# A nanobody against a phage tail assembly protein

The target, a phage tail assembly protein from Gammaproteobacteria, or possibly one domain of it: MENPNSATITLNVPIKTSDKPIGSFTMRKPSAGELRGVKLFDMMQGDTAAYIEVLPRVTNPALTKGQAASLDLSDILQVMEKVGDWFAGKSESTPAA

The starting nanobody: QVQLVESGGGSVQAGGSLRLSCVASGDTFSIAVLGWFRQAPGKEREGVAALFVRRGFSYYADSVKGRFTVSLDNAKNTVYLQMNSLKPEDTALYYCAALVSIEYSSGGTKYEWYWGQGTQVTVSA

Predicted starting complex, target first:
């Protein structure tokens, strides 16, 4: 279940739906095709608009753009950190000093 | 296990400045993000600012961009929130929070938030 190209994001603030709230989702590392129309640089700099476009493409359950836009900041920060980890590589494991 | 203790809250007139501090202790090497959140009476908690420790960049909510600055003193394990040009709308209980990352041998990652108890900021007109 766990692998380097997938992550489970447990939400602090569940996403409201017409039925059961979404309390977590899995996210896979975006491929080049899944980044179409989105600059990776913008995602690495915390541009939330980039995440709203990409998350529907890489999440299970697949989030809508509206649901992605509704993420609490504490939850989008988890997503941003994992994306940074994937694309900054594994060599950066030390605290900033 | 991470403990967070905020300080620096208080009362100030609109247009004034305050600097909040948050001292992190415990297993601080696992901290990936240090953030500031706030909750005003009758409102939902909202994110204010965050520092991505390993990459060194900062994120700000639109409502505070240009007025607030987050910074880190690694030697003191202390994150700061410098709040300038304060408005009555900034009145809230401000929380320091730390996102801790735990990496599994398989390459997966688990995240966990740790929260401080909060420090009150009151901005009078």
């Amino acid at each position: 279940m766990e692998n380097p190209n997938s992550a489970t994001i447990t939400l602090n603030v569940p996403i409201k739906t017409s039925d059961k709230p979404i309390g977590s989702f899995t996210m896979r590392k975006p491929s080049a095709g899944e980044l179409r129309g989105v600059k990776l640089f913008d995602m690495m700099q915390g541009d939330t608009a980039a995440y709203i476009e990409v998350l529907p493409r890489v999440t299970n359950p697949a989030l809508t753009k509206g649901q992605a836009a509704s993420l609490d900041l504490s939850d989008i920060l988890q997503v941003m950190e994992k994306v940074g980890d994937w694309f900054a590589g594994k060599s950066e494991s030390t605290p900033a000093a | 296990q991470v403990q967070l203790v905020e300080s620096g809250g208080g009362s100030v007139q609109a247009g004034g400045s305050l600097r909040l501090s948050c001292v992190a202790s415990g297993d601080t090497f696992s901290i990936a993000v240090l953030g500031w959140f706030r909750q005003a009476p009758g409102k939902e908690r909202e994110g204010v600012a965050a520092l991505f420790v390993r990459r060194g960049f900062s994120y700000y909510a639109d409502s505070v961009k240009g007025r607030f600055t987050v910074s880190l003193d690694n030697a003191k394990n202390t994150v700061y929130l410098q709040m300038n040009s304060l408005k009555p709308e900034d009145t809230a209980l401000y929380y320091c929070a730390a996102l801790v990352s735990i990496e599994y041998s398989s390459g997966g990652t688990k995240y966990e938030w740790y929260w401080g108890q909060g420090t009150q900021v009151t901005v009078s007109a």

The site centres on a target helix with greasy L73, L77 and M80, polar S74 and Q78, and charged E81, K82 and D85. Beside it lie M44 to T48 and the target's N-terminal segment. Both chains are numbered sequentially, with no antibody scheme.

Every structure here is modelled, and every verdict on binding is a prediction drawn from those models, not a measurement. Each variant is built on and compared with the best design so far, and only improvements carry forward. Mutations are always in the binder.

## The face of the helix

Variant 1 makes F52M and R54T in CDR2. F52 rests on the target's L77, M80 and E81, and R54 forms a salt bridge with E81. Should these mutations go into affinity maturation?

Prediction: No; they seem to undermine binding. M52 keeps the same partners, while T54 offers E81 a neutral hydrogen bond. Losing either the flat ring or the charge could be the cost.

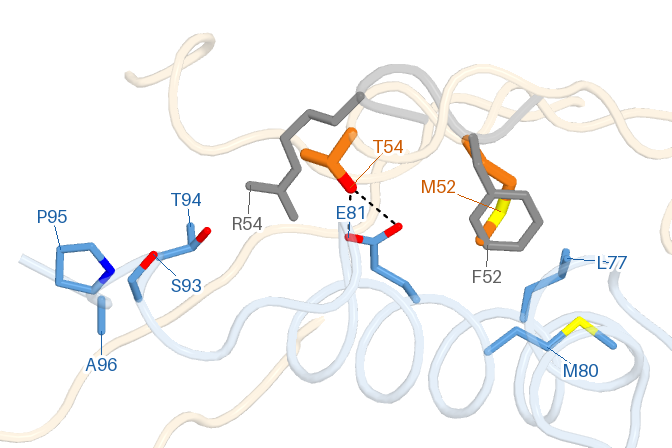
F52M and R54T near target L77, M80 and E81, with old side chains gray, new ones orange and target residues blue. Only one of the repeated predictions is pictured each time, with dashes for its possible hydrogen bonds; the text goes by what most predictions agree on, which may be fewer bonds.

Variant 2 combines A32K in CDR1 with L99V and W113E in CDR3. A32 touches target E81, L99 meets Q78 and E81, and W113 covers S74 and L77, hydrogen-bonding to the S74 backbone. Is the binder improved?

Prediction: It appears not; binding worsens. K32 still touches E81 and E113 hydrogen-bonds to N12, but V99 hardly reaches the helix and R54 loses its salt bridge. Thinner packing may contribute.

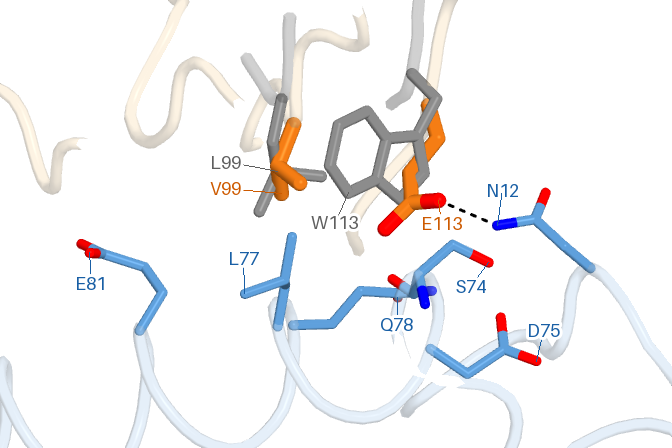
W113E and L99V beside target N12, S74, L77 and Q78.

Variant 3 brings Y104D and T109S to CDR3. Y104 leans on target E2, and T109 touches and hydrogen-bonds to K82. Is binding impaired?

Prediction: No, it is about the same. D104 has no lasting partner, while S109 keeps the K82 bond. The tyrosine ring and threonine methyl seem dispensable here, and the starting design stays.

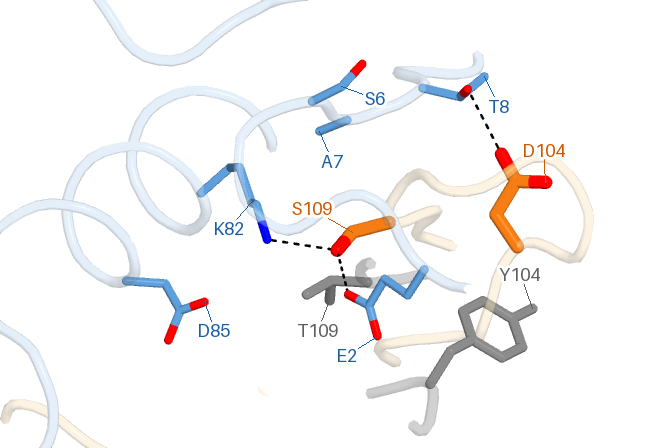
T109S and Y104D with target E2, K82 and D85.

Variant 4 carries F29S, L99R and G108A. F29, in CDR1, has no steady contact, L99 lies against target Q78 and E81, and G108 grazes N3. Do these belong in a maturation round?

Prediction: No; they seem to undermine binding severely. The model finds no reliable placement, so there are no new contacts to read. Arginine may fit poorly against the helix, though either other mutation could be responsible.

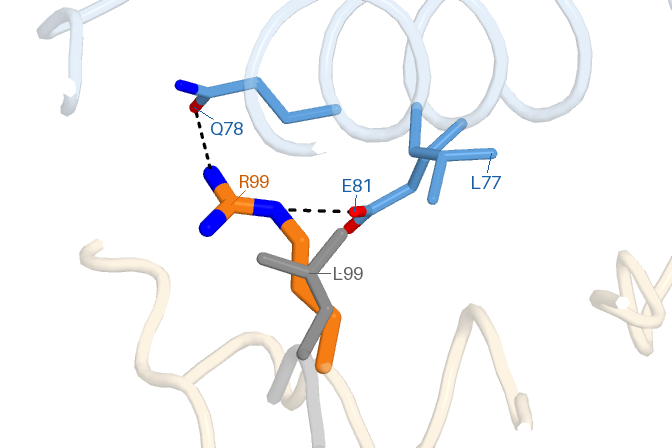
L99R beside target L77, Q78 and E81.

Variant 5 changes two of those positions differently, with L99N at target Q78 and E81 and G108L near N3. Does this improve the binder?

Prediction: It appears not; binding is far worse, with no trustworthy complex. Position 99 may need a hydrophobic side chain, or the loop may need glycine's flexibility at 108.

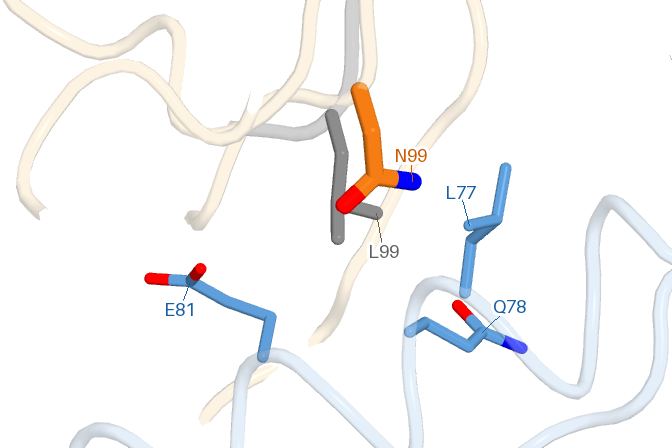
L99N facing target L77, Q78 and E81.

Variant 6 makes R55Q, F57I and G107F. R55 pairs with target E81 and touches G84, F57 lies over M44, Q45 and G46, and G107 brushes N3 and P4. Does binding suffer?

Prediction: Yes, heavily, and the docking becomes uncertain. CDR2 gives up a charge and an aromatic ring while CDR3 gains bulk; any of these might matter.

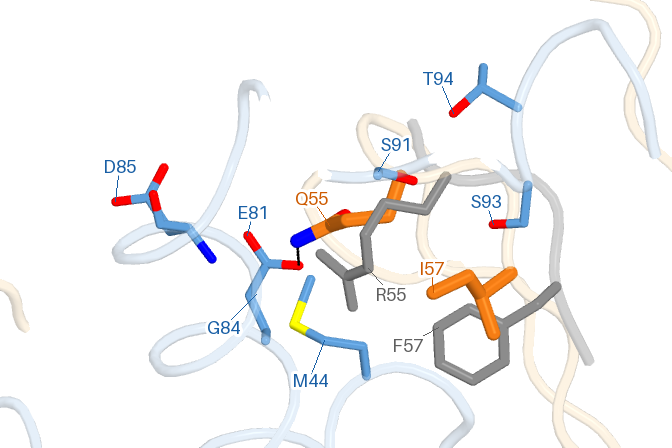
R55Q and F57I near target M44, E81 and G84.

Variant 7 pairs A32R with S105M. A32 touches target E81, and S105 has no regular partner. Should these go into maturation?

Prediction: Yes; they seem to boost binding, and this becomes the best design so far. R32 lies against E81 and M105 stays free, while R54 loses its E81 salt bridge and R55 leaves G84. Positive charge near E81 may help, but the contacts do not explain the gain.

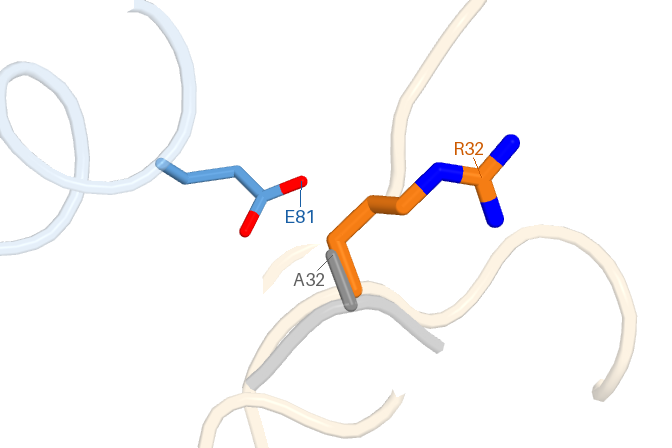
A32R next to target E81.

## CDR3 between the helix and the N-terminal segment

Variant 8 introduces L99F, E103D and G107V. L99 meets target Q78 and E81, E103 has no stable contact, and G107 skims N3 and P4. Is the binder improved?

Prediction: It appears not; binding falls sharply, and no dependable arrangement emerges. Added bulk may crowd CDR3 in this background.

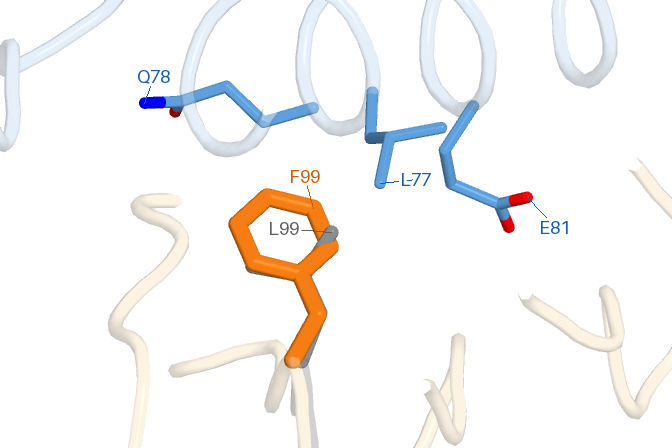
L99F against target L77, Q78 and E81.

Variant 9 combines R55K, L99F and Y104T. R55 bonds to target E81 and the M80 backbone, L99 touches Q78 and E81, and Y104 rests on E2. Is binding impaired?

Prediction: Yes, severely, again without a credible complex. Lysine keeps the charge but lacks arginine's broad hydrogen-bonding head. That may matter, as may the ring at 99.

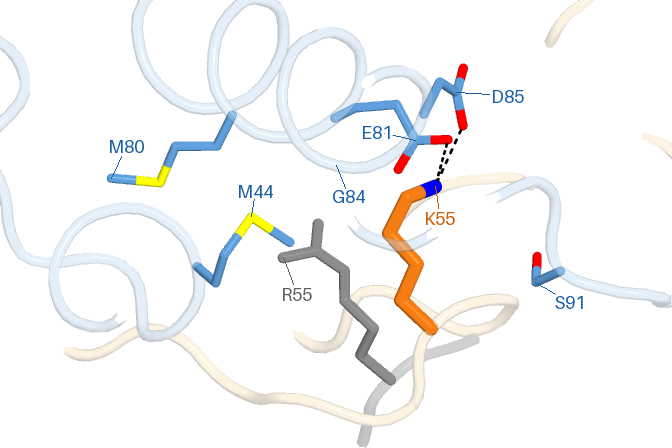
R55K among target M44, M80, E81 and G84.

Variant 10 makes L99F, Y104T and W113N. L99 touches target Q78 and E81, Y104 touches E2, and W113 covers S74 and L77. Is this set worth taking into maturation?

Prediction: Yes; it seems to boost binding, and it becomes the best design so far. F99 spreads over S74, L77 and Q78, N113 hydrogen-bonds to N12 and Q78, and T104 loses its hold on E2. Binder T109 also gains a backbone bond with target S6.

Compared with variant 9, this keeps R55 and shrinks residue 113. Since F99 now covers tryptophan's former patch, the two large rings may previously have competed for room.

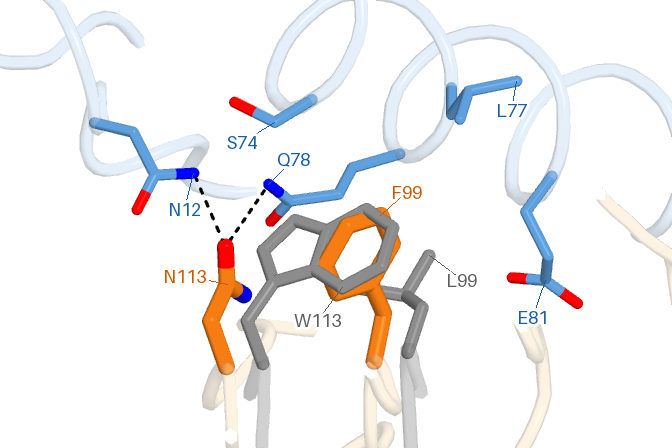
W113N and L99F with target N12, S74, L77 and Q78.

Variant 11 adds E103D, G107V and K110T. E103 has no steady partner, G107 grazes target N3 and P4, and K110 grazes T8. Does the binder improve?

Prediction: It appears so, and this is now the best design so far. V107 rests on T8 and hydrogen-bonds to it through its own backbone, and binder M105 reaches target M1. D103 and T110 make only glancing contacts.

Valine favors extended backbones and may help CDR3 lie along the target's strand. E103D and G107V also appeared in variant 8, so their effect seems to depend on the surrounding residues.

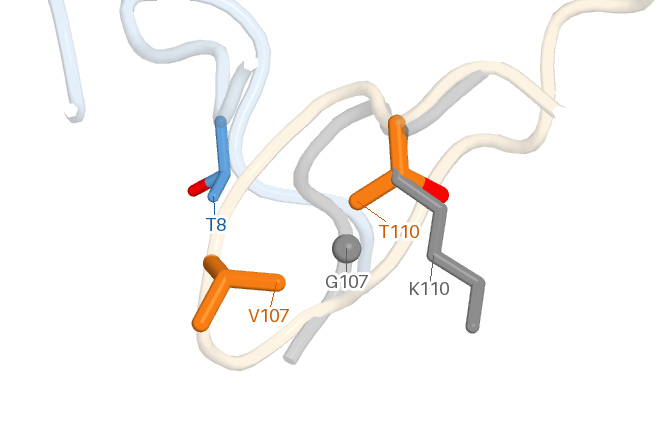
G107V and K110T beside target T8, with the old binder overlaid on the new pose.

## The strand and the flanks of the helix

Variant 12 carries R32K, Y59K and S106T. R32 touches target E81, Y59 in CDR2 lies on L73, and S106 brushes N3. Is binding impaired?

Prediction: Yes, greatly, and the binder cannot be placed with confidence. A charge against greasy L73 is a plausible cause, though it is not tested alone.

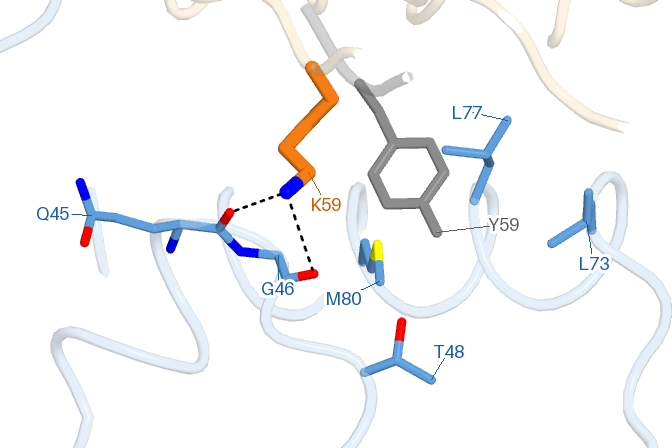
Y59K near target T48, L73, L77 and M80.

Variant 13 makes Y59R, S106M and T109Y. Y59 covers target L73 and S106 skims N3. T109 pairs its backbone with S6 and T8, touches A7 and hydrogen-bonds to K82. Should these enter maturation?

Prediction: No; they seem to undermine binding badly, leaving no convincing complex. Position 59 again takes a charge, and tyrosine may be too large between strand and helix, where serine was tolerated earlier.

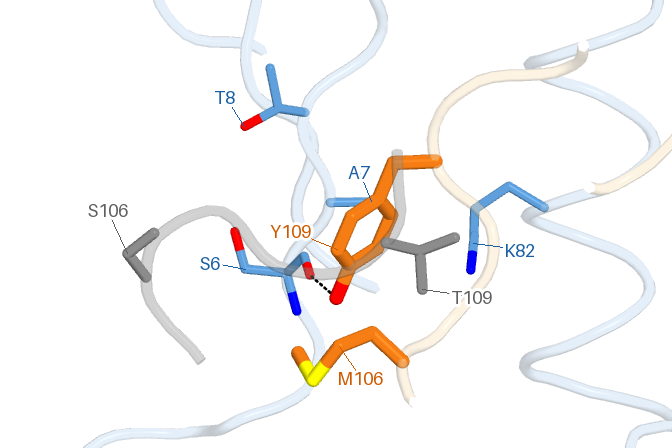
T109Y and S106M beside target S6, A7, T8 and K82.

Variant 14 combines R32A, F99L and T110G. R32 meets target E81, F99 covers S74, L77 and Q78, and T110 just reaches T8. Is the binder improved?

Prediction: It appears not; binding is far worse, and the binder shifts. A32 still touches E81, L99 retreats to Q78 and E81, and G110 loses contact. Binder R55 swaps M44 for E81, and M105 leaves M1. With tryptophan gone from 113, leucine may be too small for the patch, and glycine may loosen the loop.

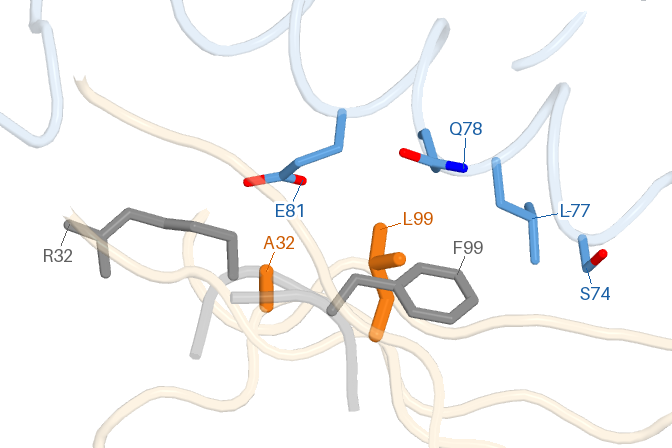
F99L and R32A with target S74, L77, Q78 and E81.

Variant 15 pairs F57Y with D103K. F57 rests on target Q45 and G46, and D103 grazes E2. Does binding suffer?

Prediction: Yes, it is impaired. Y57 adds a hydrogen bond to the Q45 backbone and K103 touches E2, while binder R55 stops pressing on M44. That loss may contribute, but the contacts give no clear explanation.

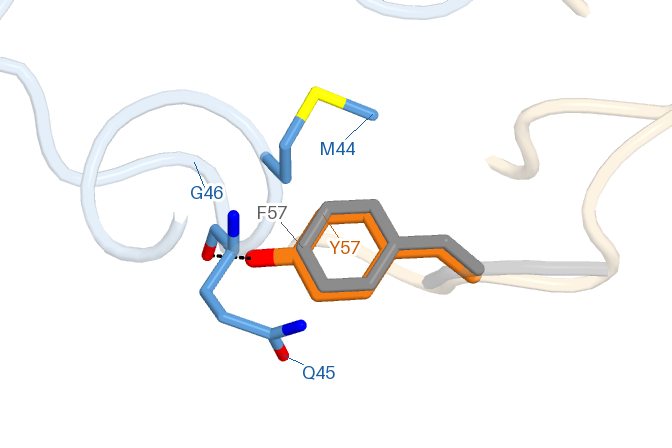
F57Y beside target M44, Q45 and G46.

Variant 16 brings F57I and G108K. F57 lies on target Q45 and G46, while G108 lightly touches N3, S6 and A7. Should these go into maturation?

Prediction: No; they seem to undermine binding severely, and the placement is unreliable. Every variant replacing G108 fares this way, suggesting little room for a side chain. Yet none changes it alone, and F57I also appeared in variant 6.

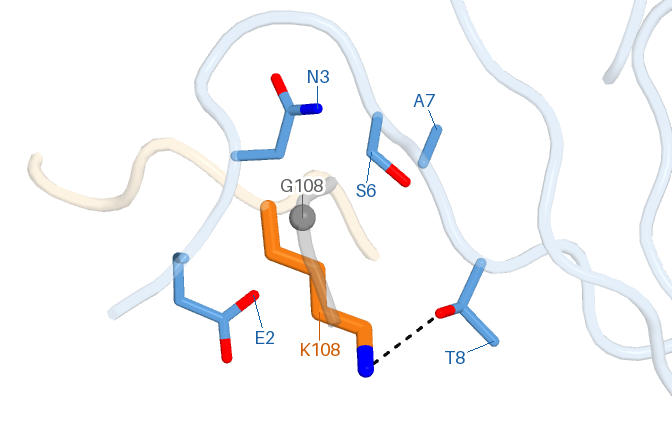
G108K near target N3, S6, A7 and T8.

Variant 17 makes F52L and V107T. F52 spans target L77, M80 and E81, and V107 sits on T8. Is the binder improved?

Prediction: It appears not; binding worsens. L52 loses L77, T107 keeps the backbone bond but no longer packs against T8, and framework F37 leaves L73. Reduced nonpolar contact is a likely reason.

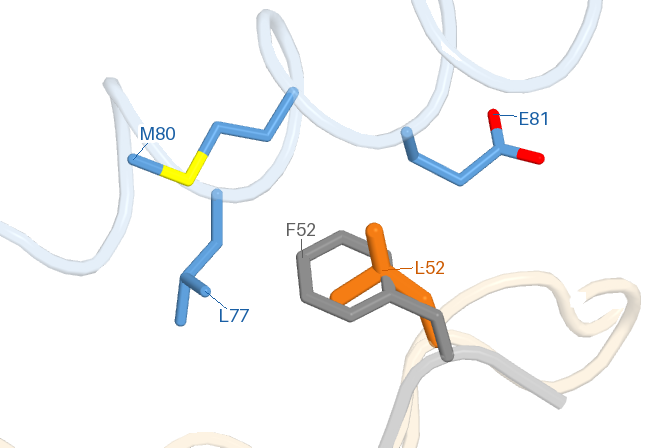
F52L facing target L77, M80 and E81.

Variant 18 combines R55Y and F99N. R55 touches target M44, G84 and A88 and hydrogen-bonds to the M44 backbone; F99 covers S74, L77 and Q78. Is binding impaired?

Prediction: Yes, drastically, with no believable complex. Tyrosine may not match arginine's flexible reach, and asparagine probably leaves the helix poorly covered.

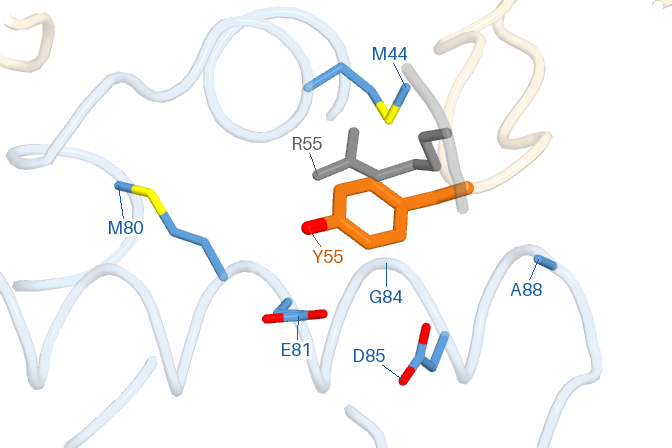
R55Y among target M44, G84, D85 and A88.

## The whole interface

The best design overall is variant 11, carrying A32R, L99F, E103D, Y104T, S105M, G107V, K110T and W113N. It is predicted to bind far better than the starting nanobody, with a confidently modelled interface.

Its sequence: QVQLVESGGGSVQAGGSLRLSCVASGDTFSIRVLGWFRQAPGKEREGVAALFVRRGFSYYADSVKGRFTVSLDNAKNTVYLQMNSLKPEDTALYYCAAFVSIDTMSVGTTYENYWGQGTQVTVSA

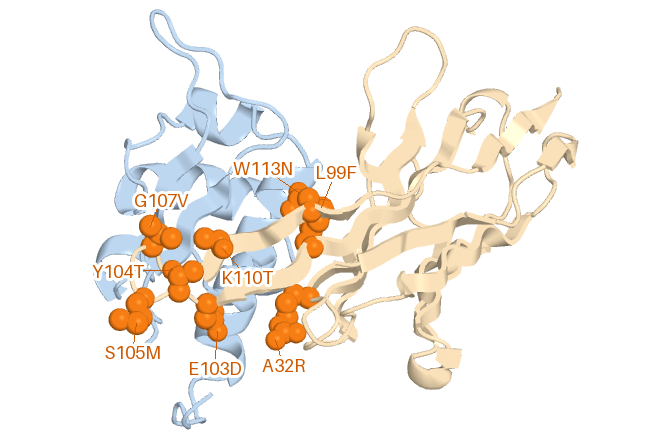
The final complex, with the target pale blue, the binder pale orange and side chains that differ from the start as orange spheres.

What does this target want? Because mutations came in groups, each preference is an inference. The predictions favor aromatic cover on the helix, with binder F52 over target L77 and M80, F99 over S74, L77 and Q78, and F37 and Y59 on L73. Alongside F99 they favor a small polar N113, bonding to N12 and Q78.

At the helix's acidic end they favor arginines: binder R32 against target E81, R54 paired with D85, and R55 reaching M44. Nearby, F57 covers Q45 and G46. Along the target's S6 to T8 strand they favor backbone pairing, with a nonpolar V107, glycine at 108 and a small hydroxyl side chain at 109. Binder Y111, never varied, links that strand to the helix.

The predictions disfavor charge at 59, small or polar residues at 99, F99 together with W113, loss of the ring at 52, replacement of R55, and added bulk at 108 or 109.